Interviewer: The target is an ANTAR domain-containing protein from Mycolicibacterium sphagni: MRTFSRAHVLTARLRTALLVRPVIDRVVGLIRGRSGRSAEHALSHLRAISQAEQRKLVDVAQSLVDEAVRRARPRTSPAPGV

The starting antibody Fv, numbered sequentially along each chain, is: VH: QVQLQETGGGLVQPGGSMKISCVTSGFEMDLYDFSWVRQSPGKGLEWVAEIDPEFLGGTTYYAPSVKGRFTVSRDDSQNMVYLQMNNLRAEDTGIYYCAQILHVSSAMYYWGQGTTVTVSS VL: DIVLTQTPLTLPVSPGQRATISCRASQSVLFSSKNYLNWYQQKPGQPPKLLVHAASNLASGVPARFSGSGSGTDFTLTIHPVEPEDFATYYCQQHFLLPVTFGGGTKLEIK

The two are predicted to dock like this:
């Protein structure tokens, strides 16, 4: 049971790292593409927001991704003849 | 300690122009979105415009009722948000608030006291 | 545009009682398990004040007698017990899609 339990914990830790890291990397890329800022400056802004709002870095990153996706969605009622 | 203060409202004729300002203090404004929201007697609250922080590209957004007439801008080095209003109409009359949007809440958390814009002959 | 319909327009209550205010959205404001629906309180001569964000999360410093609930299109703000300082106008607001829109308001009045 120890070996299985240890492997289960390591798998959970790996899954968390993969989920958290891809979101943060996506937001860094978004910032670089929109503003031309370096990856280091982009990450510094994310950390500043995380500290100021007292929220996890991943939650800040997810909020920025979700906003970008929501803003890119087409309107729900396109004009006739589109 | 976070403070927003609108200035620059007043009386203007229809077809005229006016620029109002929002002075910020007590926080690092370059991290945040800002919205302009107006309120008129009997009409309630109406979102007018919004501006992203520069690190997100500084994108601006407008309500359909003001698009093409109003321009929102910011100067983070001077702690200012601006709203340039052109071709003003009577229906633009109201109290104009600036508001800071927090990212995780997606809510207008801090508001200024407002500045009154009156469009009248 | 997402239309938010608040009911009732005017809500007379006595201090100590329960007030229930409804906000109905013309389309869902739910995205990624988060409801982009906020509640504000406004007293005469003051700017709006955030009470609830994401349908059910109280803003900092808001008393526990306020609560928000609902999901998708139907949302409720509840005040229990109503205190004298709670007589004000209450607005719901969505920040799901642009343009950002507000409800028409509900005026909570002393009965």
């Amino acid at each position: 049971m120890r070996t299985f339990s240890r492997a289960h914990v390591l798998t959970a830790r790996l899954r968390t790292a993969l989920l958290v890291r891809p979101v943060i990397d996506r937001v860094v890329g978004l910032i670089r593409g929109r503003s031309g800022r370096s990856a280091e400056h982009a990450l510094s802004h994310l950390r500043a927001i995380s500290q100021a709002e007292q929220r996890k870095l991943v939650d800040v990153a997810q909020s920025l991704v979700d906003e970008a996706v929501r803003r890119a969605r087409p309107r729900t009622s396109p004009a006739p003849g589109v | 300690q976070v403070q927003l203060q609108e200035t620059g409202g007043g009386l203007v004729q229809p077809g005229g122009s006016m620029k109002i300002s929002c002075v910020t203090s007590g926080f690092e404004m370059d991290l945040y979105d800002f919205s302009w929201v107006r309120q008129s007697p009997g009409k309630g609250l109406e979102w007018v415009a919004e501006i992203d922080p520069e690190f997100l590209g500084g994108t601006t957004y407008y309500a359909p009722s003001v698009k093409g007439r109003f321009t929102v801008s910011r100067d983070d080095s001077q702690n200012m948000v601006y709203l340039q209003m052109n071709n003003l109409r009577a229906e633009d009359t109201g109290i104009y608030y600036c508001a800071q949007i927090l990212h995780v809440s997606s809510a207008m958390y801090y508001w200024g006291q407002g500045t009154t814009v009156t469009v009248s002959s | 545009d997402i239309v938010l319909t608040q009911t009732p327009l005017t809500l007379p209550v006595s201090p100590g009682q329960r007030a229930t205010i409804s906000c109905r959205a013309s389309q869902s404001v739910l995205f990624s398990s988060k409801n982009y629906l906020n509640w504000y309180q406004q007293k005469p001569g003051q700017p709006p004040k955030l009470l609830v964000h994401a349908a059910s999360n109280l803003a900092s410093g808001v008393p526990a007698r306020f609560s928000g609930s609902g999901s998708g299109t139907d949302f409720t703000l509840t005040i229990h017990p109503v205190e004298p300082e709670d007589f004000a106008t209450y607005y719901c607001q969505q920040h799901f899609l642009l343009p950002v829109t507000f409800g028409g308001g509900t005026k909570l009045e002393i009965k």

How does it sit?

Designer: Heavy-chain loops cover the target's helical Ile31, Ile49 and Leu64 and reach its Glu53, while light-chain aromatics surround target Arg70. Heavy-chain Asp33, Glu50 and Asp52 lie near target Glu67, the latter two pairing with target Arg71. All structures and binding effects here are computed, judged from a model's rating of the interface rather than measured.

Interviewer: Take heavy-chain Phe55→Tyr with light-chain Phe96→Glu. The former ring touches target Ile31, Arg37, His45 and Ile49; the latter, Arg70.

Designer: The mutant scores level with the starting design, which remains the template, our best so far. Heavy-chain Tyr55 loses target Ile49, and light-chain Glu96 trades target Arg70 for a salt bridge to Arg73, perhaps an even exchange.

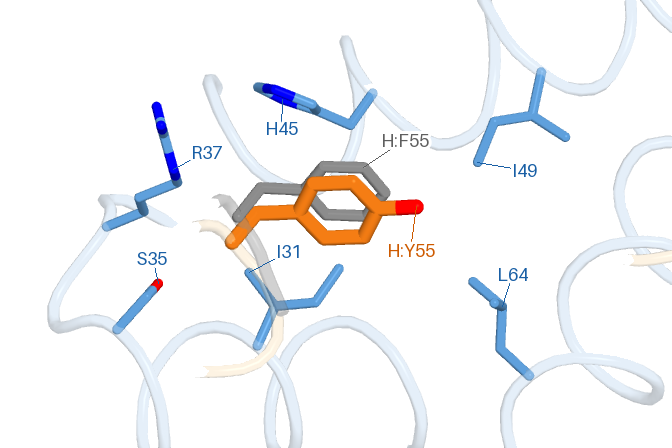
Heavy-chain Phe55→Tyr near target Ile31, His45 and Ile49, with the old side chain gray, the new orange and target residues blue. These views use one predicted model apiece and draw its polar contacts as dashes; the text goes by what most predictions agree on, which may be fewer bonds.

Interviewer: What about heavy-chain Phe55→Leu with Leu102→Asn, whose leucine rests against target Glu53?

Designer: The modelled interface deteriorates sharply. No reliable placement emerges, so contacts cannot explain why.

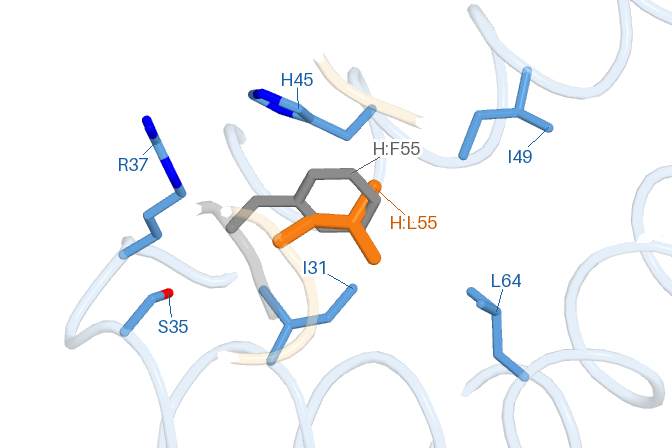
Heavy-chain Phe55→Leu, overlaid on the template's pose, near target Ile31 and His45.

Interviewer: And heavy-chain Gly57→Arg with light-chain Lys34→Leu? The glycine grazes target Arg34 and Ser35; the lysine, Ser63.

Designer: These are predicted to impair binding severely, leaving the docking uncertain. Arginine might crowd the loop or repel target Arg34, but that is conjecture.

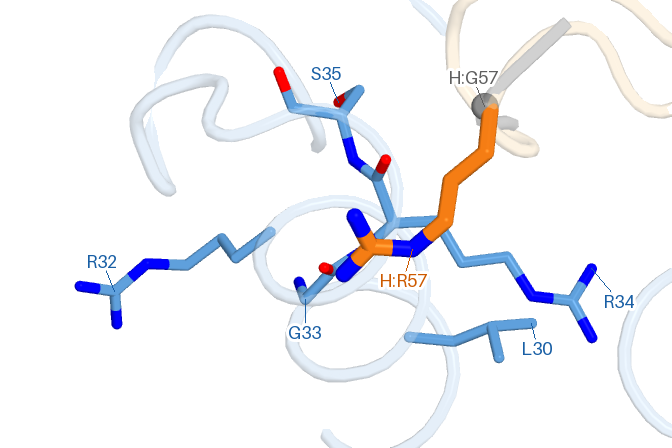
Heavy-chain Gly57→Arg, overlaid on the template's pose, near target Arg34 and Ser35.

Interviewer: Try light-chain Phe31→His, Ser32→Tyr, His95→Trp and Leu98→Tyr. The originals contact the target's stretch from Asp66 to Arg71.

Designer: That scores below the template. The antibody docks differently, with light-chain His31 and Tyr98 at target Arg55, and light-chain Tyr32 hydrogen-bonding to target Glu67. Losing the hold on target Arg70 and Arg71 probably hurts.

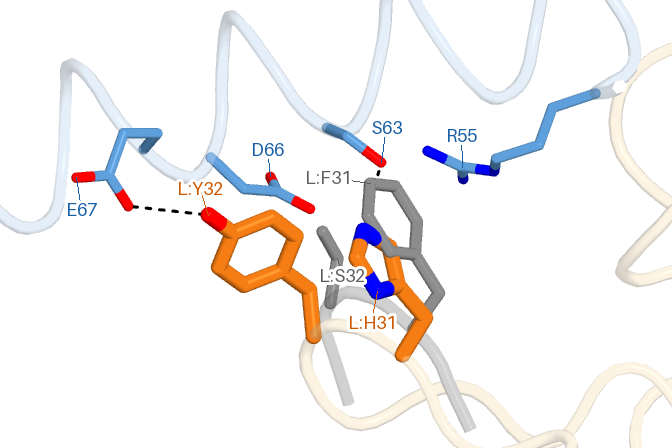
Light-chain Phe31→His and Ser32→Tyr near target Arg55 and Glu67, with the old binder overlaid on the new pose.

Interviewer: Next, heavy-chain Val104→Ser and Ser106→Asp. The valine touches target Arg55 and Val60 and makes a backbone hydrogen bond with Glu53; the serine skims target Arg70.

Designer: The modelled interface improves, and this becomes the template. Heavy-chain Ser104 adds a side-chain hydrogen bond to target Glu53. Heavy-chain Asp106 forms a salt bridge with target Arg70, apparently tolerating nearby Glu67. Either could explain the gain.

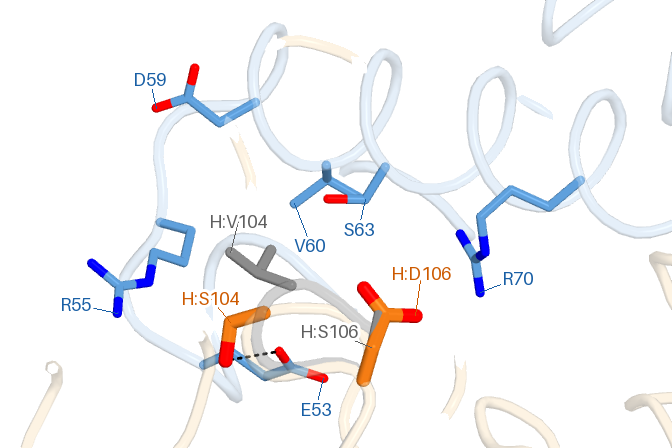
Heavy-chain Val104→Ser and Ser106→Asp near target Glu53, Arg55 and Arg70.

Interviewer: Suppose we make heavy-chain Ser104→Glu, at that Glu53 contact, and light-chain Phe96→Leu, against target Arg70?

Designer: The mutant scores far below the template. The pose shifts, though light-chain Leu96 keeps target Arg70. Heavy-chain Glu104 pairs with target Arg55 but puts negative charge beside Glu53, plausibly replacing a hydrogen bond with repulsion.

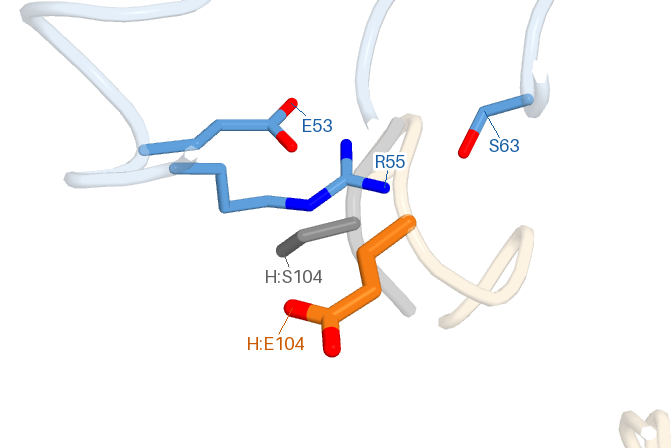
Heavy-chain Ser104→Glu near target Glu53 and Arg55.

Interviewer: How about heavy-chain Leu31→Val with light-chain Phe96→Val? The leucine lies against target Ala48 and Ile49, the ring against Arg70.

Designer: The pair is predicted to diminish binding. Heavy-chain Val31 retains only target Ile49, and light-chain Val96 hardly reaches target Arg70. The shorter side chains seem to surrender contact without compensation.

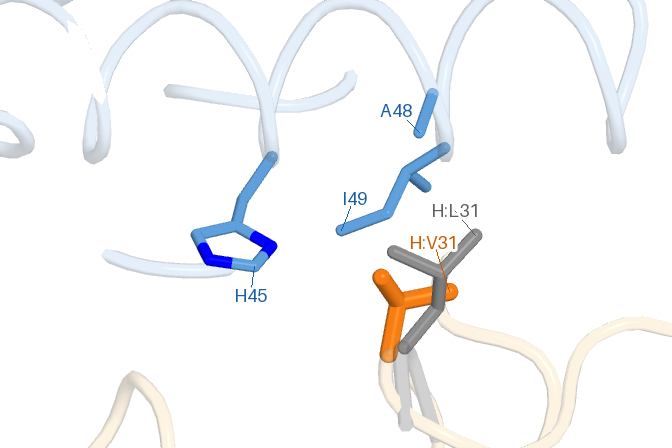
Heavy-chain Leu31→Val near target Ala48 and Ile49.

Interviewer: Consider heavy-chain His103→Tyr and Ser104→Thr. The histidine touches target Ile49 and Leu64, and both hydrogen-bond to target Glu53.

Designer: The modelled interface deteriorates greatly. Without a dependable pose, neither swap can be singled out.

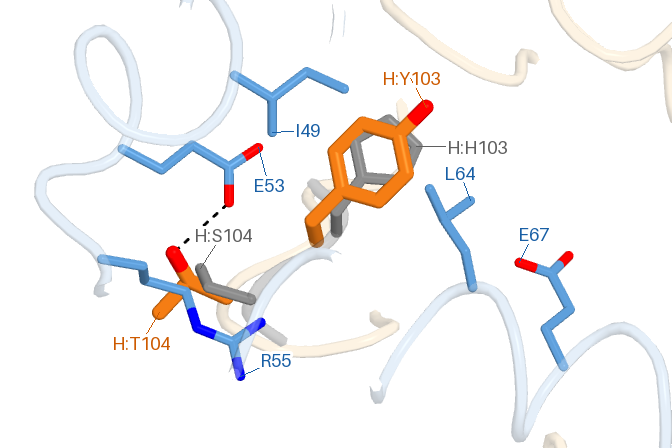
Heavy-chain His103→Tyr and Ser104→Thr near target Ile49, Glu53 and Leu64.

Interviewer: Now heavy-chain Asp33→Arg, facing target Glu67, and light-chain Ser32→Asn, just brushing target Asp66?

Designer: Together they are predicted to boost binding, giving a new template. Heavy-chain Arg33 turns repulsion into a salt bridge with target Glu67, despite neighbouring Arg71. Light-chain Asn32 hydrogen-bonds to target Asp66. Both appear to complement this acidic patch.

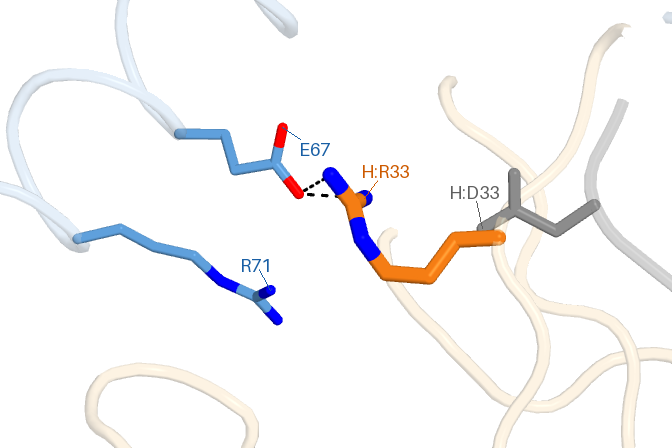
Heavy-chain Asp33→Arg near target Glu67 and Arg71.

Interviewer: Take heavy-chain Glu28→Arg and Phe55→Tyr with light-chain Leu30→Ile and Phe31→Trp. The glutamate grazes target Ala48, heavy-chain Phe55 fills its usual site, the leucine has no lasting contact, and light-chain Phe31 covers target Asp66, Val69 and Arg70.

Designer: Predicted binding is essentially unchanged, so the template stays. Heavy-chain Tyr55 keeps target Ile31 and His45, and light-chain Trp31 meets target Val69 and Arg73. Several polar contacts vanish, perhaps offset by heavy-chain His103 bonding to target Glu67.

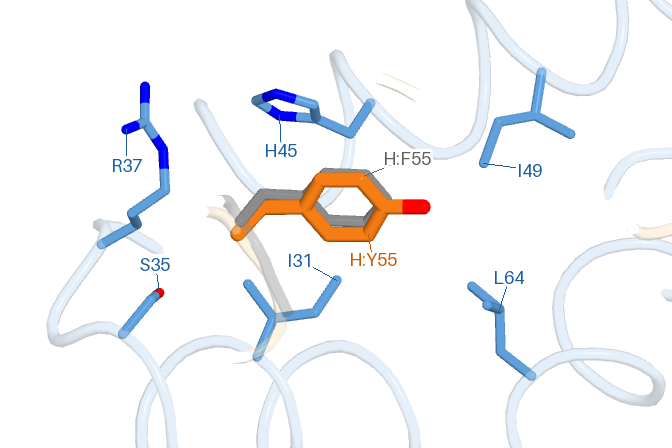
Heavy-chain Phe55→Tyr near target Ile31, Arg37 and His45.

Interviewer: And heavy-chain Phe55→Met and Leu102→Lys, with light-chain Phe31→Met and Tyr36→Phe? The leucine adjoins target Glu53; the tyrosine, Arg70; the phenylalanines sit as before.

Designer: It scores about even and is not kept. The methionines preserve much of the rings' packing, suggesting aromaticity is dispensable there. Heavy-chain Lys102 touches target Glu53 without a salt bridge, and light-chain Phe36 retains target Arg70.

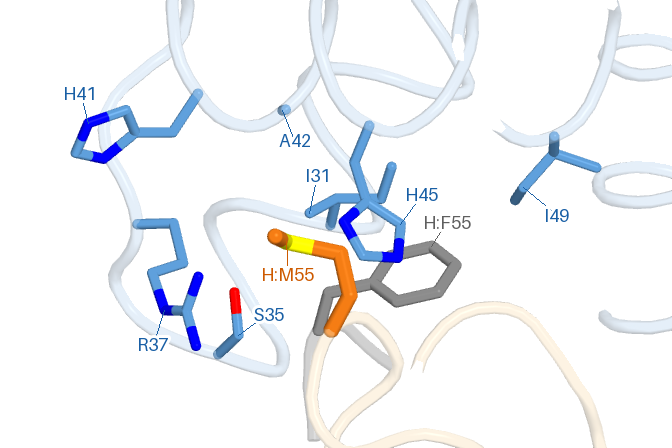
Heavy-chain Phe55→Met near target Ile31, Arg37 and His45.

Interviewer: What of light-chain Asn32→Ile and Tyr36→Trp, which contact target Asp66 and Arg70 respectively?

Designer: Those are predicted to impair binding. Light-chain Ile32 moves to target Val69 and cannot supply the hydrogen bond to Asp66. Light-chain Trp36 touches target Asp66 and Arg70, but its bulk may disturb neighbouring contacts, several of which disappear.

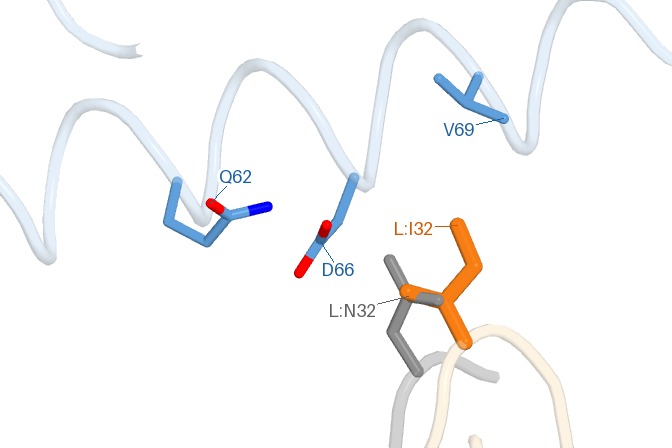
Light-chain Asn32→Ile near target Asp66 and Val69.

Interviewer: Try heavy-chain Leu31→Asn, Tyr32→Trp and His103→Tyr with light-chain His95→Ser. In order, they touch the target at His45, Ala48 and Ile49; at Glu53; at Ile49, Glu53 and Leu64; and at Arg70 and Arg71.

Designer: This scores above the template and replaces it. Heavy-chain Asn31 hydrogen-bonds to target His45, heavy-chain Trp32 spans target Ile49, Ala52 and Glu53, and heavy-chain Tyr103 keeps the histidine's partners. Light-chain Ser95 retains only the backbone bond with target Arg70. Broader aromatic coverage may help, though no swap is isolated. Heavy-chain Tyr103 works in this setting, casting suspicion on its earlier companion, heavy-chain Thr104.

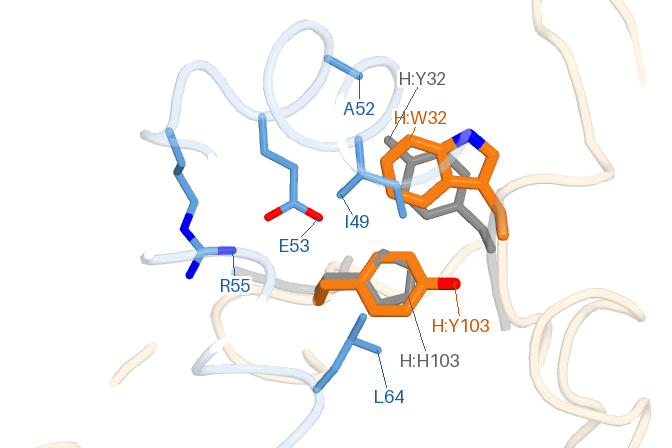
Heavy-chain His103→Tyr and Tyr32→Trp near target Ile49, Ala52, Glu53 and Leu64.

Interviewer: Then heavy-chain Leu102→Ile, against target Glu53, with light-chain Leu97→Glu, at the fringe of target Arg70?

Designer: The modelled interface holds steady, and so does the template. Light-chain Glu97 gains a salt bridge to target Arg75, while heavy-chain Ile102 and Ser104 loosen their hold on target Glu53. The effects may cancel.

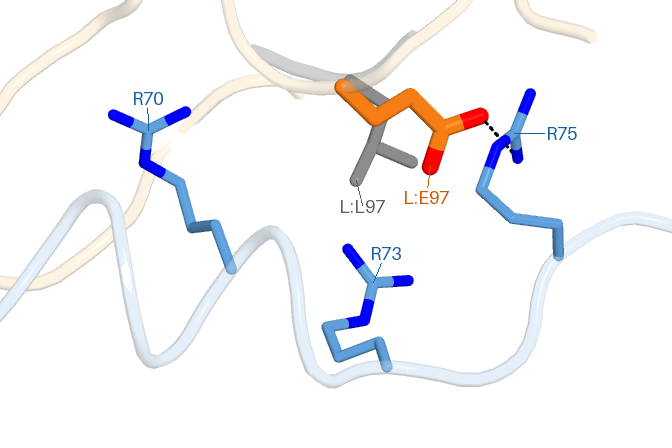
Light-chain Leu97→Glu near target Arg70, Arg73 and Arg75.

Interviewer: And heavy-chain Met29→Phe with Asn31→Leu? The methionine has no persistent target contact; the asparagine bonds to target His45.

Designer: They score alongside the template, which stands. Heavy-chain Phe29 stays uninvolved, and heavy-chain Leu31 nestles against target His45, Ala48 and Ile49. Packing there seems as useful as the hydrogen bond.

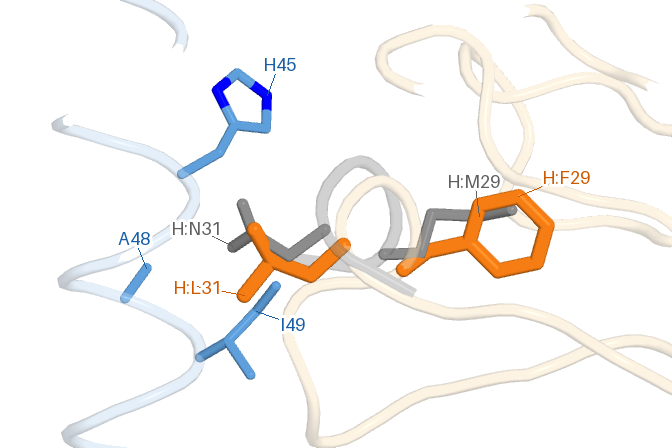
Heavy-chain Asn31→Leu and Met29→Phe with target His45, Ala48 and Ile49.

Interviewer: Which design comes out best?

Designer: The one carrying heavy-chain Leu31→Asn, Tyr32→Trp, Asp33→Arg, His103→Tyr, Val104→Ser and Ser106→Asp, plus light-chain Ser32→Asn and His95→Ser. It scores far above the start, with a confidently predicted interface: VH: QVQLQETGGGLVQPGGSMKISCVTSGFEMDNWRFSWVRQSPGKGLEWVAEIDPEFLGGTTYYAPSVKGRFTVSRDDSQNMVYLQMNNLRAEDTGIYYCAQILYSSDAMYYWGQGTTVTVSS VL: DIVLTQTPLTLPVSPGQRATISCRASQSVLFNSKNYLNWYQQKPGQPPKLLVHAASNLASGVPARFSGSGSGTDFTLTIHPVEPEDFATYYCQQSFLLPVTFGGGTKLEIK

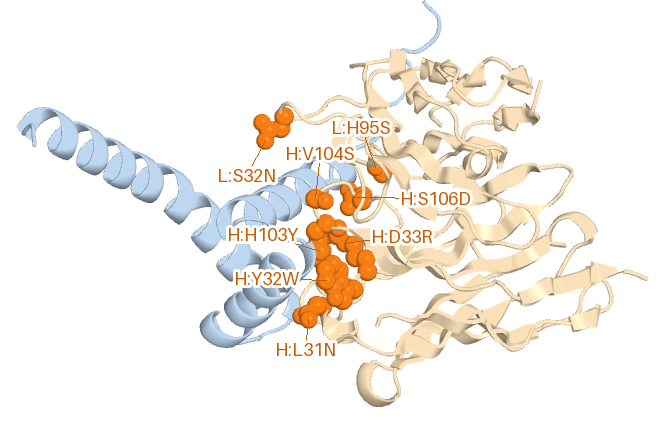
The final complex, target pale blue and binder pale orange, with side chains differing from the start as orange spheres.

Interviewer: So what does this target want?

Designer: The predictions favor matching its charges: heavy-chain Arg33 for target Glu67, heavy-chain Asp106 and Glu50 for target Arg70 and Arg71, and small hydrogen-bond donors at heavy-chain 104 and light-chain 32 for target Glu53 and Asp66. They favor aromatics at heavy-chain 32 and 103 around target Ile49, phenylalanine, tyrosine or methionine at heavy-chain 55, and light-chain Phe31, Tyr36 and Phe96 around target Arg70.

Since swaps came in groups, the warnings are tentative: avoid glutamate or threonine at heavy-chain 104, arginine at heavy-chain 57, leucine at heavy-chain 55, shorter aliphatic residues at light-chain 96, and wholesale changes to the light-chain residues holding target Arg70 and Arg71.